# Recognition of a bacterial glutaredoxin by a nanobody

The target is a bacterial protein of the glutaredoxin family, or possibly one domain of it. The site combines the end of a helix, a nearby strand and the loops adjoining them.

Target sequence: MKEIVVYSSPTCPDCHALKEYLRAKGIKFTDRDIMDERWRNELEQKYGRLATPTIVIGSRVFVGFRENLKDIEEALK

Starting nanobody: QVQLQESGGGLVQAGGSLRLSCTTSGFTSDDSSVSWFRQAPGEEREFVGAIVILGGYVDYADSVKGRFTISRDNAKNTFYLQMNSLKTEDTAVYYCAKANIIVIGGDLEEYAYWGQGTQVTVSS

Backbone model:
Amino acid sequence: MKEIVVYSSPTCPDCHALKEYLRAKGIKFTDRDIMDERWRNELEQKYGRLATPTIVIGSRVFVGFRENLKDIEEALK
Amino acid sequence: QVQLQESGGGLVQAGGSLRLSCTTSGFTSDDSSVSWFRQAPGEEREFVGAIVILGGYVDYADSVKGRFTISRDNAKNTFYLQMNSLKTEDTAVYYCAKANIIVIGGDLEEYAYWGQGTQVTVSS
Repeated sequence: MKEIVVYSSPTCPDCHALKEYLRAKGIKFTDRDIMDERWRNELEQKYGRLATPTIVIGSRVFVGFRENLKDIEEALK
Repeated sequence: QVQLQESGGGLVQAGGSLRLSCTTSGFTSDDSSVSWFRQAPGEEREFVGAIVILGGYVDYADSVKGRFTISRDNAKNTFYLQMNSLKTEDTAVYYCAKANIIVIGGDLEEYAYWGQGTQVTVSS
């Protein structure tokens, strides 16, 4: 089963949409809120910028939920 | 149009070093990655390592950790694979590849653009 990690922020509508989608599907994920400095630094160091949501599904990393919806759905199968 | 071209391959003795280049065009900085793969005769393409274009994070296959280093020049047109402490098992055609997203791993289907490859031969 692939690990799913979400870098999110509390004022991010796209982040809320992603989390609602995952919860509705019963898909477990790790939420890394970038208000926590550890996750903010990790996001920037690993992926180059503070874009939320950043979604890690196995080896694949998507920046943005709605703009990548089809590819994210495929990755979750 | 994204294009990649590898260069710098050649014959080297075991224990030696070689630097490969991946010259790129058709993109600058985006939310994606460039990866190095290699393929020995009769084998499947094997993941070597990936660099995230923004921020420069690098991850490596276990077999090359500590020996190989991936970097990018400041002009952002060339990616390098520095190979040290080379072994005969490192003999392969080396490819650079680019995905349309960040991919850190060996799923070949995720990589939309491939170079033509450059041969590295490590003699004992």

All structures and binding changes described here come from computational assessment of modelled interfaces, and none is measured. Residues are numbered sequentially along each chain, without an antibody numbering scheme.

On the target, Lys46 and Tyr47 end the helix, Gly48 and Arg49 follow in a loop, and Ser59 leads into the strand from Arg60 to Val63. The nanobody meets them with its three binding loops, CDR1 to CDR3. Each variant carries one substitution in the reference, the best design up to that point, and replaces it only if predicted to bind better.

## CDR3 and the target strand

E110D shortens Glu110 of CDR3, which lies against the target's Arg60 and forms a salt bridge with it. The variant is predicted to bind better and becomes the reference. Asp110 keeps the same contacts, so these alone do not explain the gain; a shorter acid may give up less freedom on pairing.

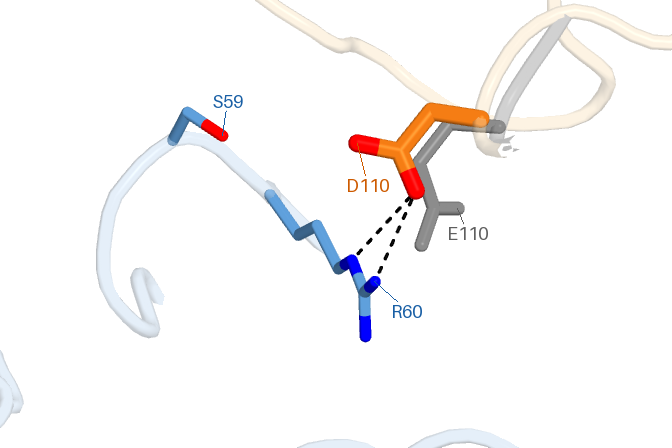
E110D, with the old side chain in gray, the new one in orange, and target Ser59 and Arg60 in blue. Only one of the repeated predictions is pictured each time, with dashes for its possible hydrogen bonds; the text goes by what most predictions agree on, which may be fewer bonds.

I102D puts an acid in place of Ile102, which rests on target Tyr47 and Val61 and pairs with Val61 through a main-chain hydrogen bond. A much weaker binder is expected. No reliable bound arrangement emerges, probably because burying a carboxylate against these largely nonpolar side chains is costly.

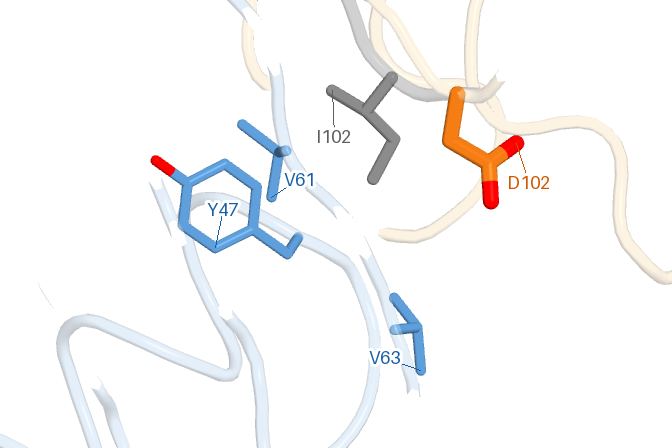
I102D superimposed on the reference pose, near target Tyr47, Val61 and Val63.

## CDR2 and the end of the helix

In CDR2, V52P replaces a valine that also touches the target's Tyr47. Predicted binding is far worse, and the nanobody can no longer be placed with confidence. Proline restricts the backbone and lacks an amide hydrogen, so it may distort the loop.

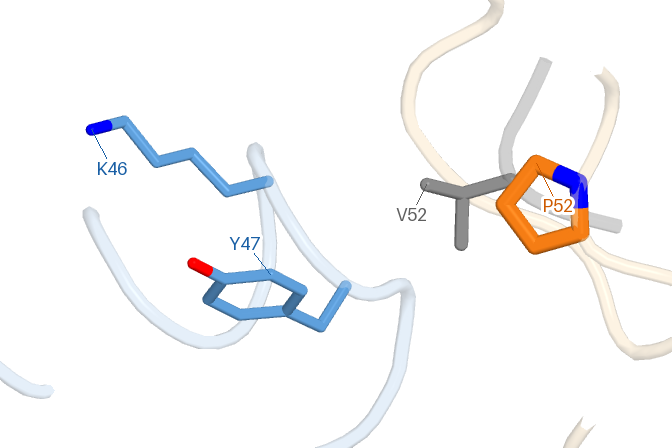
V52P beside target Lys46 and Tyr47.

L54A trims Leu54, which covers Gly48 and Arg49 of the target loop, to a methyl side chain. This variant is expected to be a much weaker binder. Its position on the target is uncertain, suggesting that alanine offers too little surface to hold the loop.

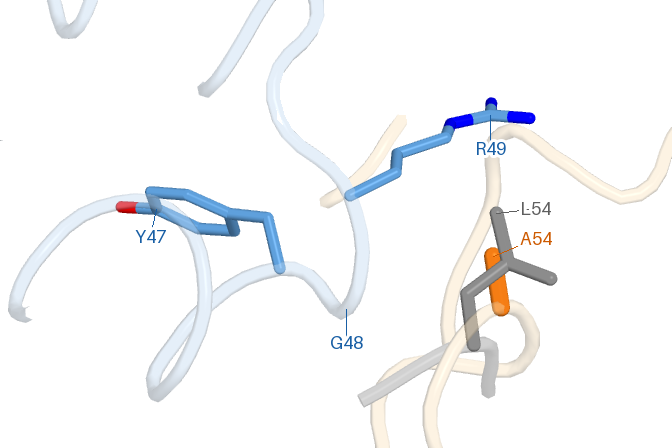
L54A with target Tyr47, Gly48 and Arg49.

L54H offers the same loop a polar ring in place of leucine. It is predicted to bind worse. His54 touches Arg49 and hydrogen-bonds to it but leaves Gly48, and the new bond apparently does not repay the loss of leucine's fit.

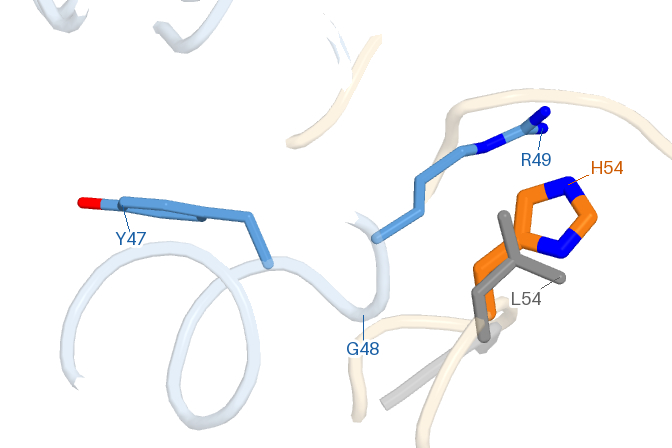
L54H facing target Tyr47, Gly48 and Arg49.

## The strand at Arg60 and Phe62

I101G removes the CDR3 side chain that lies across target Arg60 and Phe62. The prediction is for far worse binding, with no well-defined complex. Isoleucine suits an aromatic ring and the hydrocarbon stem of arginine; glycine probably gives up that packing and loosens the loop as well.

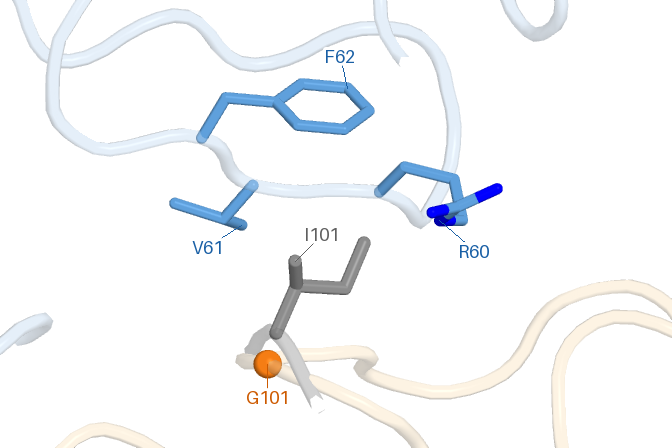
I101G next to target Arg60, Val61 and Phe62.

## The turn around Gly48

G55L adds a branched side chain at Gly55 of CDR2, which only grazes the target's Gly48. The variant is expected to be a much weaker binder. The model finds no dependable placement, perhaps because leucine crowds the end of the helix.

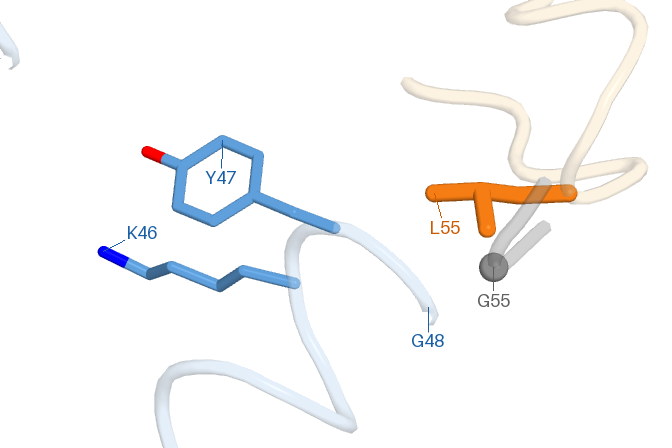
G55L near target Lys46, Tyr47 and Gly48.

G55S gives that same lightly engaged position a small side chain with a hydroxyl. A stronger binder is expected, and Ser55 joins Asp110 in the reference. The serine hydrogen-bonds to the backbone of target Lys46 and rests against Tyr47, while in CDR3 the Ile104 backbone gains a hydrogen bond to target Ser59. Helix ends expose unpaired carbonyls, which a compact donor is plausibly well suited to meet.

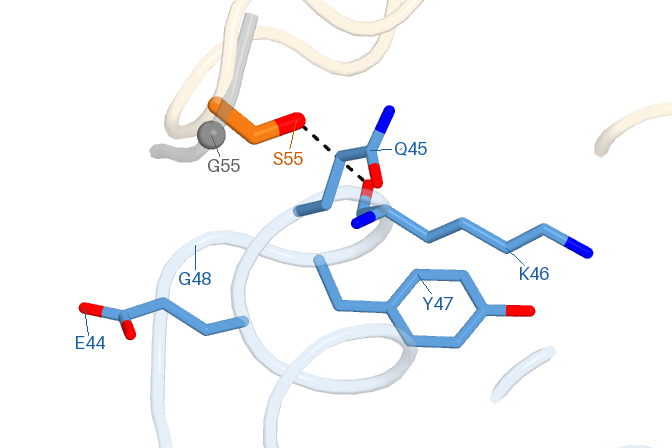
G55S alongside the target segment from Glu44 to Gly48.

L54Y exchanges the leucine over target Gly48 and Arg49 for a larger, aromatic residue. It is predicted to bind far worse. Tyr54 touches the same partners, so the contacts leave the loss unexplained, although a flat ring may fit them less well.

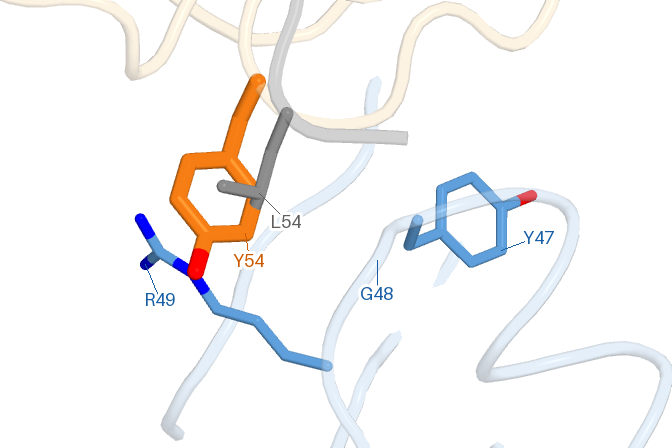
L54Y with target Tyr47, Gly48 and Arg49.

S55Y enlarges the serine that engages the target's Lys46 backbone and Tyr47. Predicted binding falls sharply, and the bound orientation becomes unclear. Tyrosine holds its hydroxyl much farther out and, like leucine here, probably needs more room than is available.

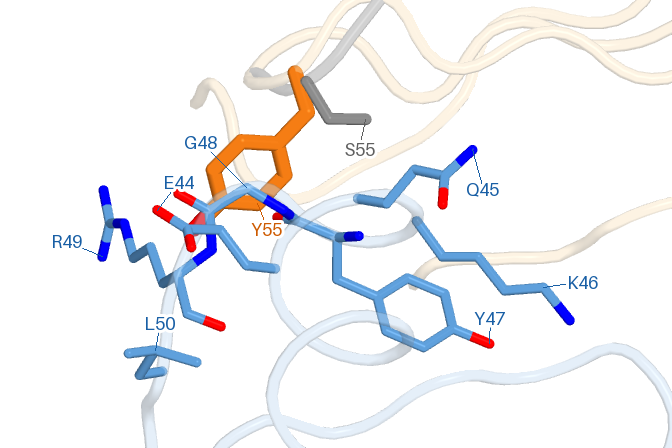
S55Y superimposed on the reference pose, with target residues Glu44 to Leu50.

L54Q puts a flexible amide where leucine meets target Gly48 and Arg49. The variant is expected to be a much weaker binder. Gln54 hydrogen-bonds to the Gly48 backbone but loses the packing, which suggests that nonpolar coverage is worth more at this position.

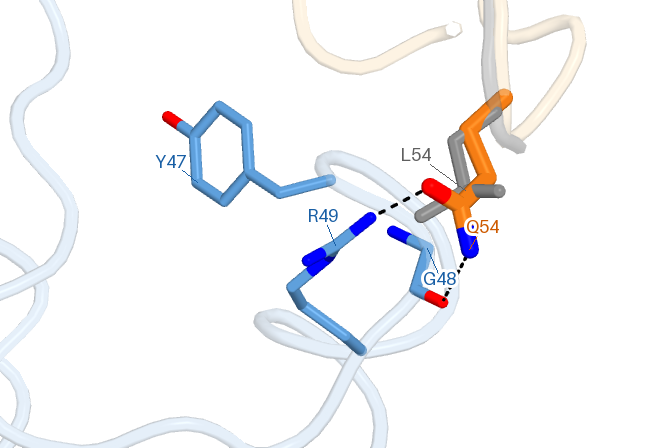
L54Q beside target Tyr47, Gly48 and Arg49.

## CDR3 against Tyr47, Ser59 and the strand

I102Q introduces a neutral polar residue where isoleucine contacts target Tyr47 and Val61. It is predicted to bind far worse. Gln102 retains those contacts, including the main-chain pairing, and adds a hydrogen bond to the Tyr47 backbone. Nearby, the nanobody's Ile104 gains contact with Tyr47 and loses its bond to the side chain of target Ser59, to which Asp110 now bonds. As with aspartate, the likely cost is stripping water from a polar group in a hydrophobic spot.

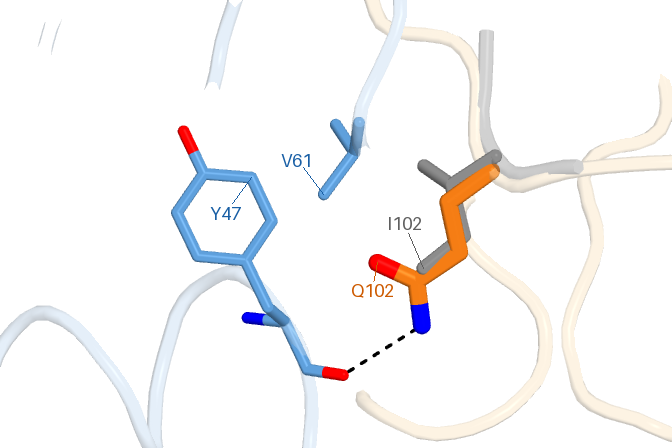
I102Q with target Tyr47 and Val61.

V103I adds a carbon to Val103, which leans on target Ser59 in the reference. A much weaker binder is expected. Ile103 touches Arg60 instead, Leu54 loses target Arg49, and the Ile104 backbone loses the Ser59 side chain. The extra bulk may shift the seating of the whole nanobody.

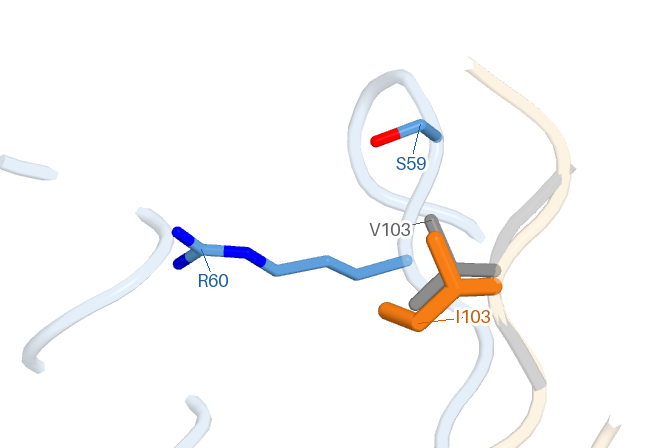
V103I near target Ser59 and Arg60.

D110E restores the longer acid at the salt bridge with target Arg60. The variant is predicted to bind worse. Glu110 keeps the bridge and the packing, but Ile104 again loses its bond to the Ser59 side chain. The shorter reach of aspartate seems preferable with Ser55 present too.

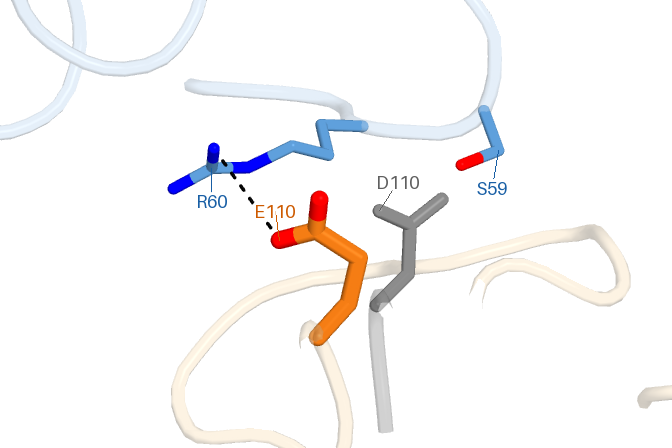
D110E beside target Ser59 and Arg60.

## The Gly48 and Arg49 loop

L54I moves the branch point of the leucine that covers target Gly48 and Arg49. Binding is predicted to be far worse. Ile54 only skims Tyr47, Gly48 and Arg49, and the side chain of target Ser59 trades its bond with Ile104 for one with Asp110. Since leucine and isoleucine are isomers, shape appears to matter beyond hydrophobicity.

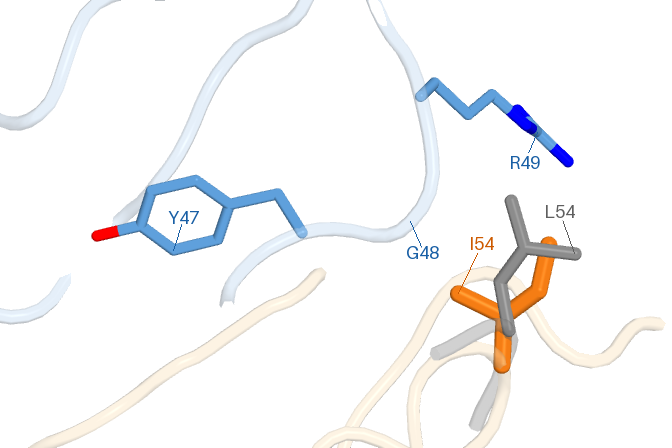
L54I facing target Tyr47, Gly48 and Arg49.

L54W replaces that leucine, over the same loop, with the largest aromatic side chain. The variant is expected to be a much weaker binder and has no convincing docked arrangement. The indole is probably too bulky, in keeping with the tyrosine result.

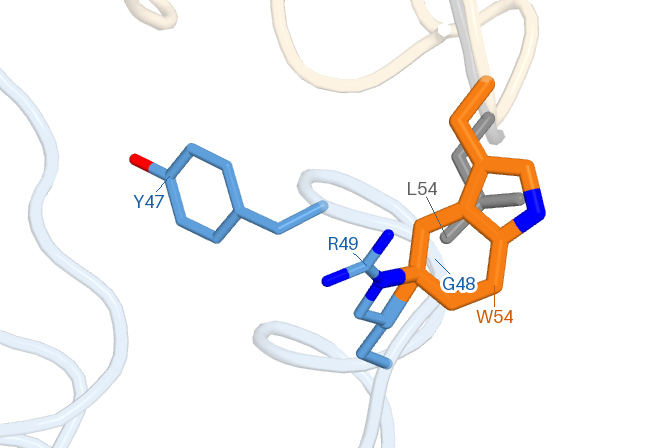
L54W with target Tyr47, Gly48 and Arg49.

## Contacts at Ser59 and the arginines

I104L changes the branching of Ile104, whose backbone hydrogen-bonds to both the main chain and the side chain of target Ser59. It is predicted to bind far better, and Leu104 enters the reference. Only the main-chain pairing remains, so the contacts do not account for the gain. Moving the branch away from the backbone may let CDR3 settle with less strain.

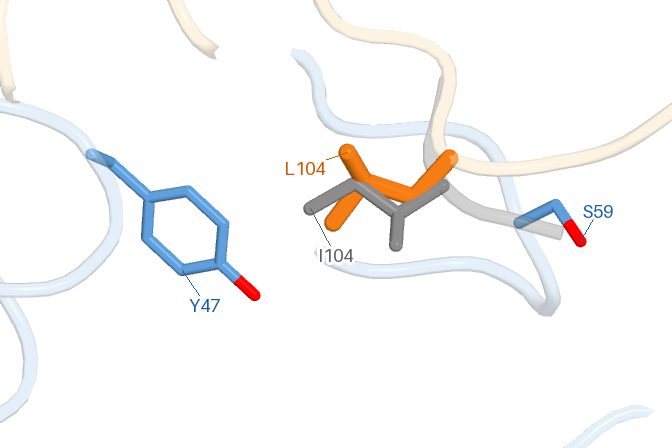
I104L near target Tyr47 and Ser59.

In CDR1, D31M removes an acid that forms a salt bridge with target Arg49 and touches Val63. A weaker binder is expected. Met31 lies against Arg49 but has neither the charge pairing nor the Val63 contact, and these losses are the likely cause.

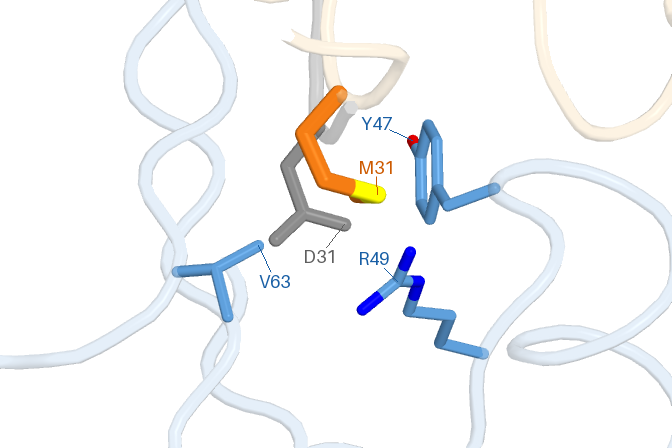
D31M with target Tyr47, Arg49 and Val63.

D110G deletes the side chain paired with target Arg60. The variant is predicted to bind worse. Gly110 scarcely reaches the arginine; elsewhere Val103 gains contact with target Ser59, and Leu54 leaves Gly48. The missing salt bridge is the simplest explanation.

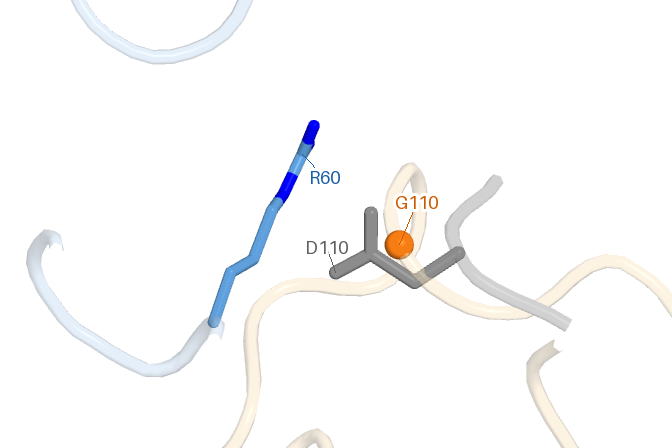
D110G beside target Arg60.

## The interface as a whole

The best design carries E110D, G55S and I104L. It is expected to be a much stronger binder than the starting nanobody, and its interface is modelled with confidence.

Final nanobody: QVQLQESGGGLVQAGGSLRLSCTTSGFTSDDSSVSWFRQAPGEEREFVGAIVILSGYVDYADSVKGRFTISRDNAKNTFYLQMNSLKTEDTAVYYCAKANIIVLGGDLEDYAYWGQGTQVTVSS

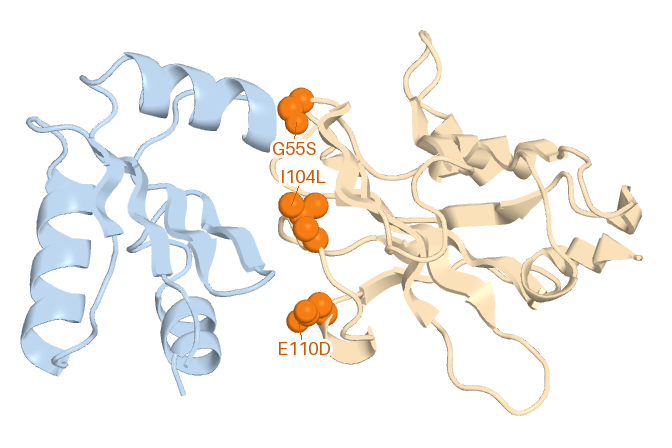
The final complex, with the target in pale blue, the nanobody in pale orange, and the side chains changed by G55S, I104L and E110D as orange spheres.

The predictions favor a binder with closely fitted aliphatic side chains: Val52 and Ile102 against target Tyr47, Ile101 across Arg60 and Phe62, and Leu54 over Gly48 and Arg49. CDR3 pairs its backbone with target Val61 and Ser59 through positions 102 and 104, with valine preferred to isoleucine at 103 and leucine preferred at 104. Around this core, the favored polar residues are short: Ser55 for the backbone at the helix end, Asp31 for Arg49 and Asp110 for Arg60.

In the binder, the predictions argue against polar groups at 102, proline at 52, bulk at 55, glycine at 101 and removal of either acid. At 54, every alternative tried is predicted to bind worse than leucine, even those that add a hydrogen bond. On this surface, a new polar contact appears useful only when it leaves the hydrophobic fit intact.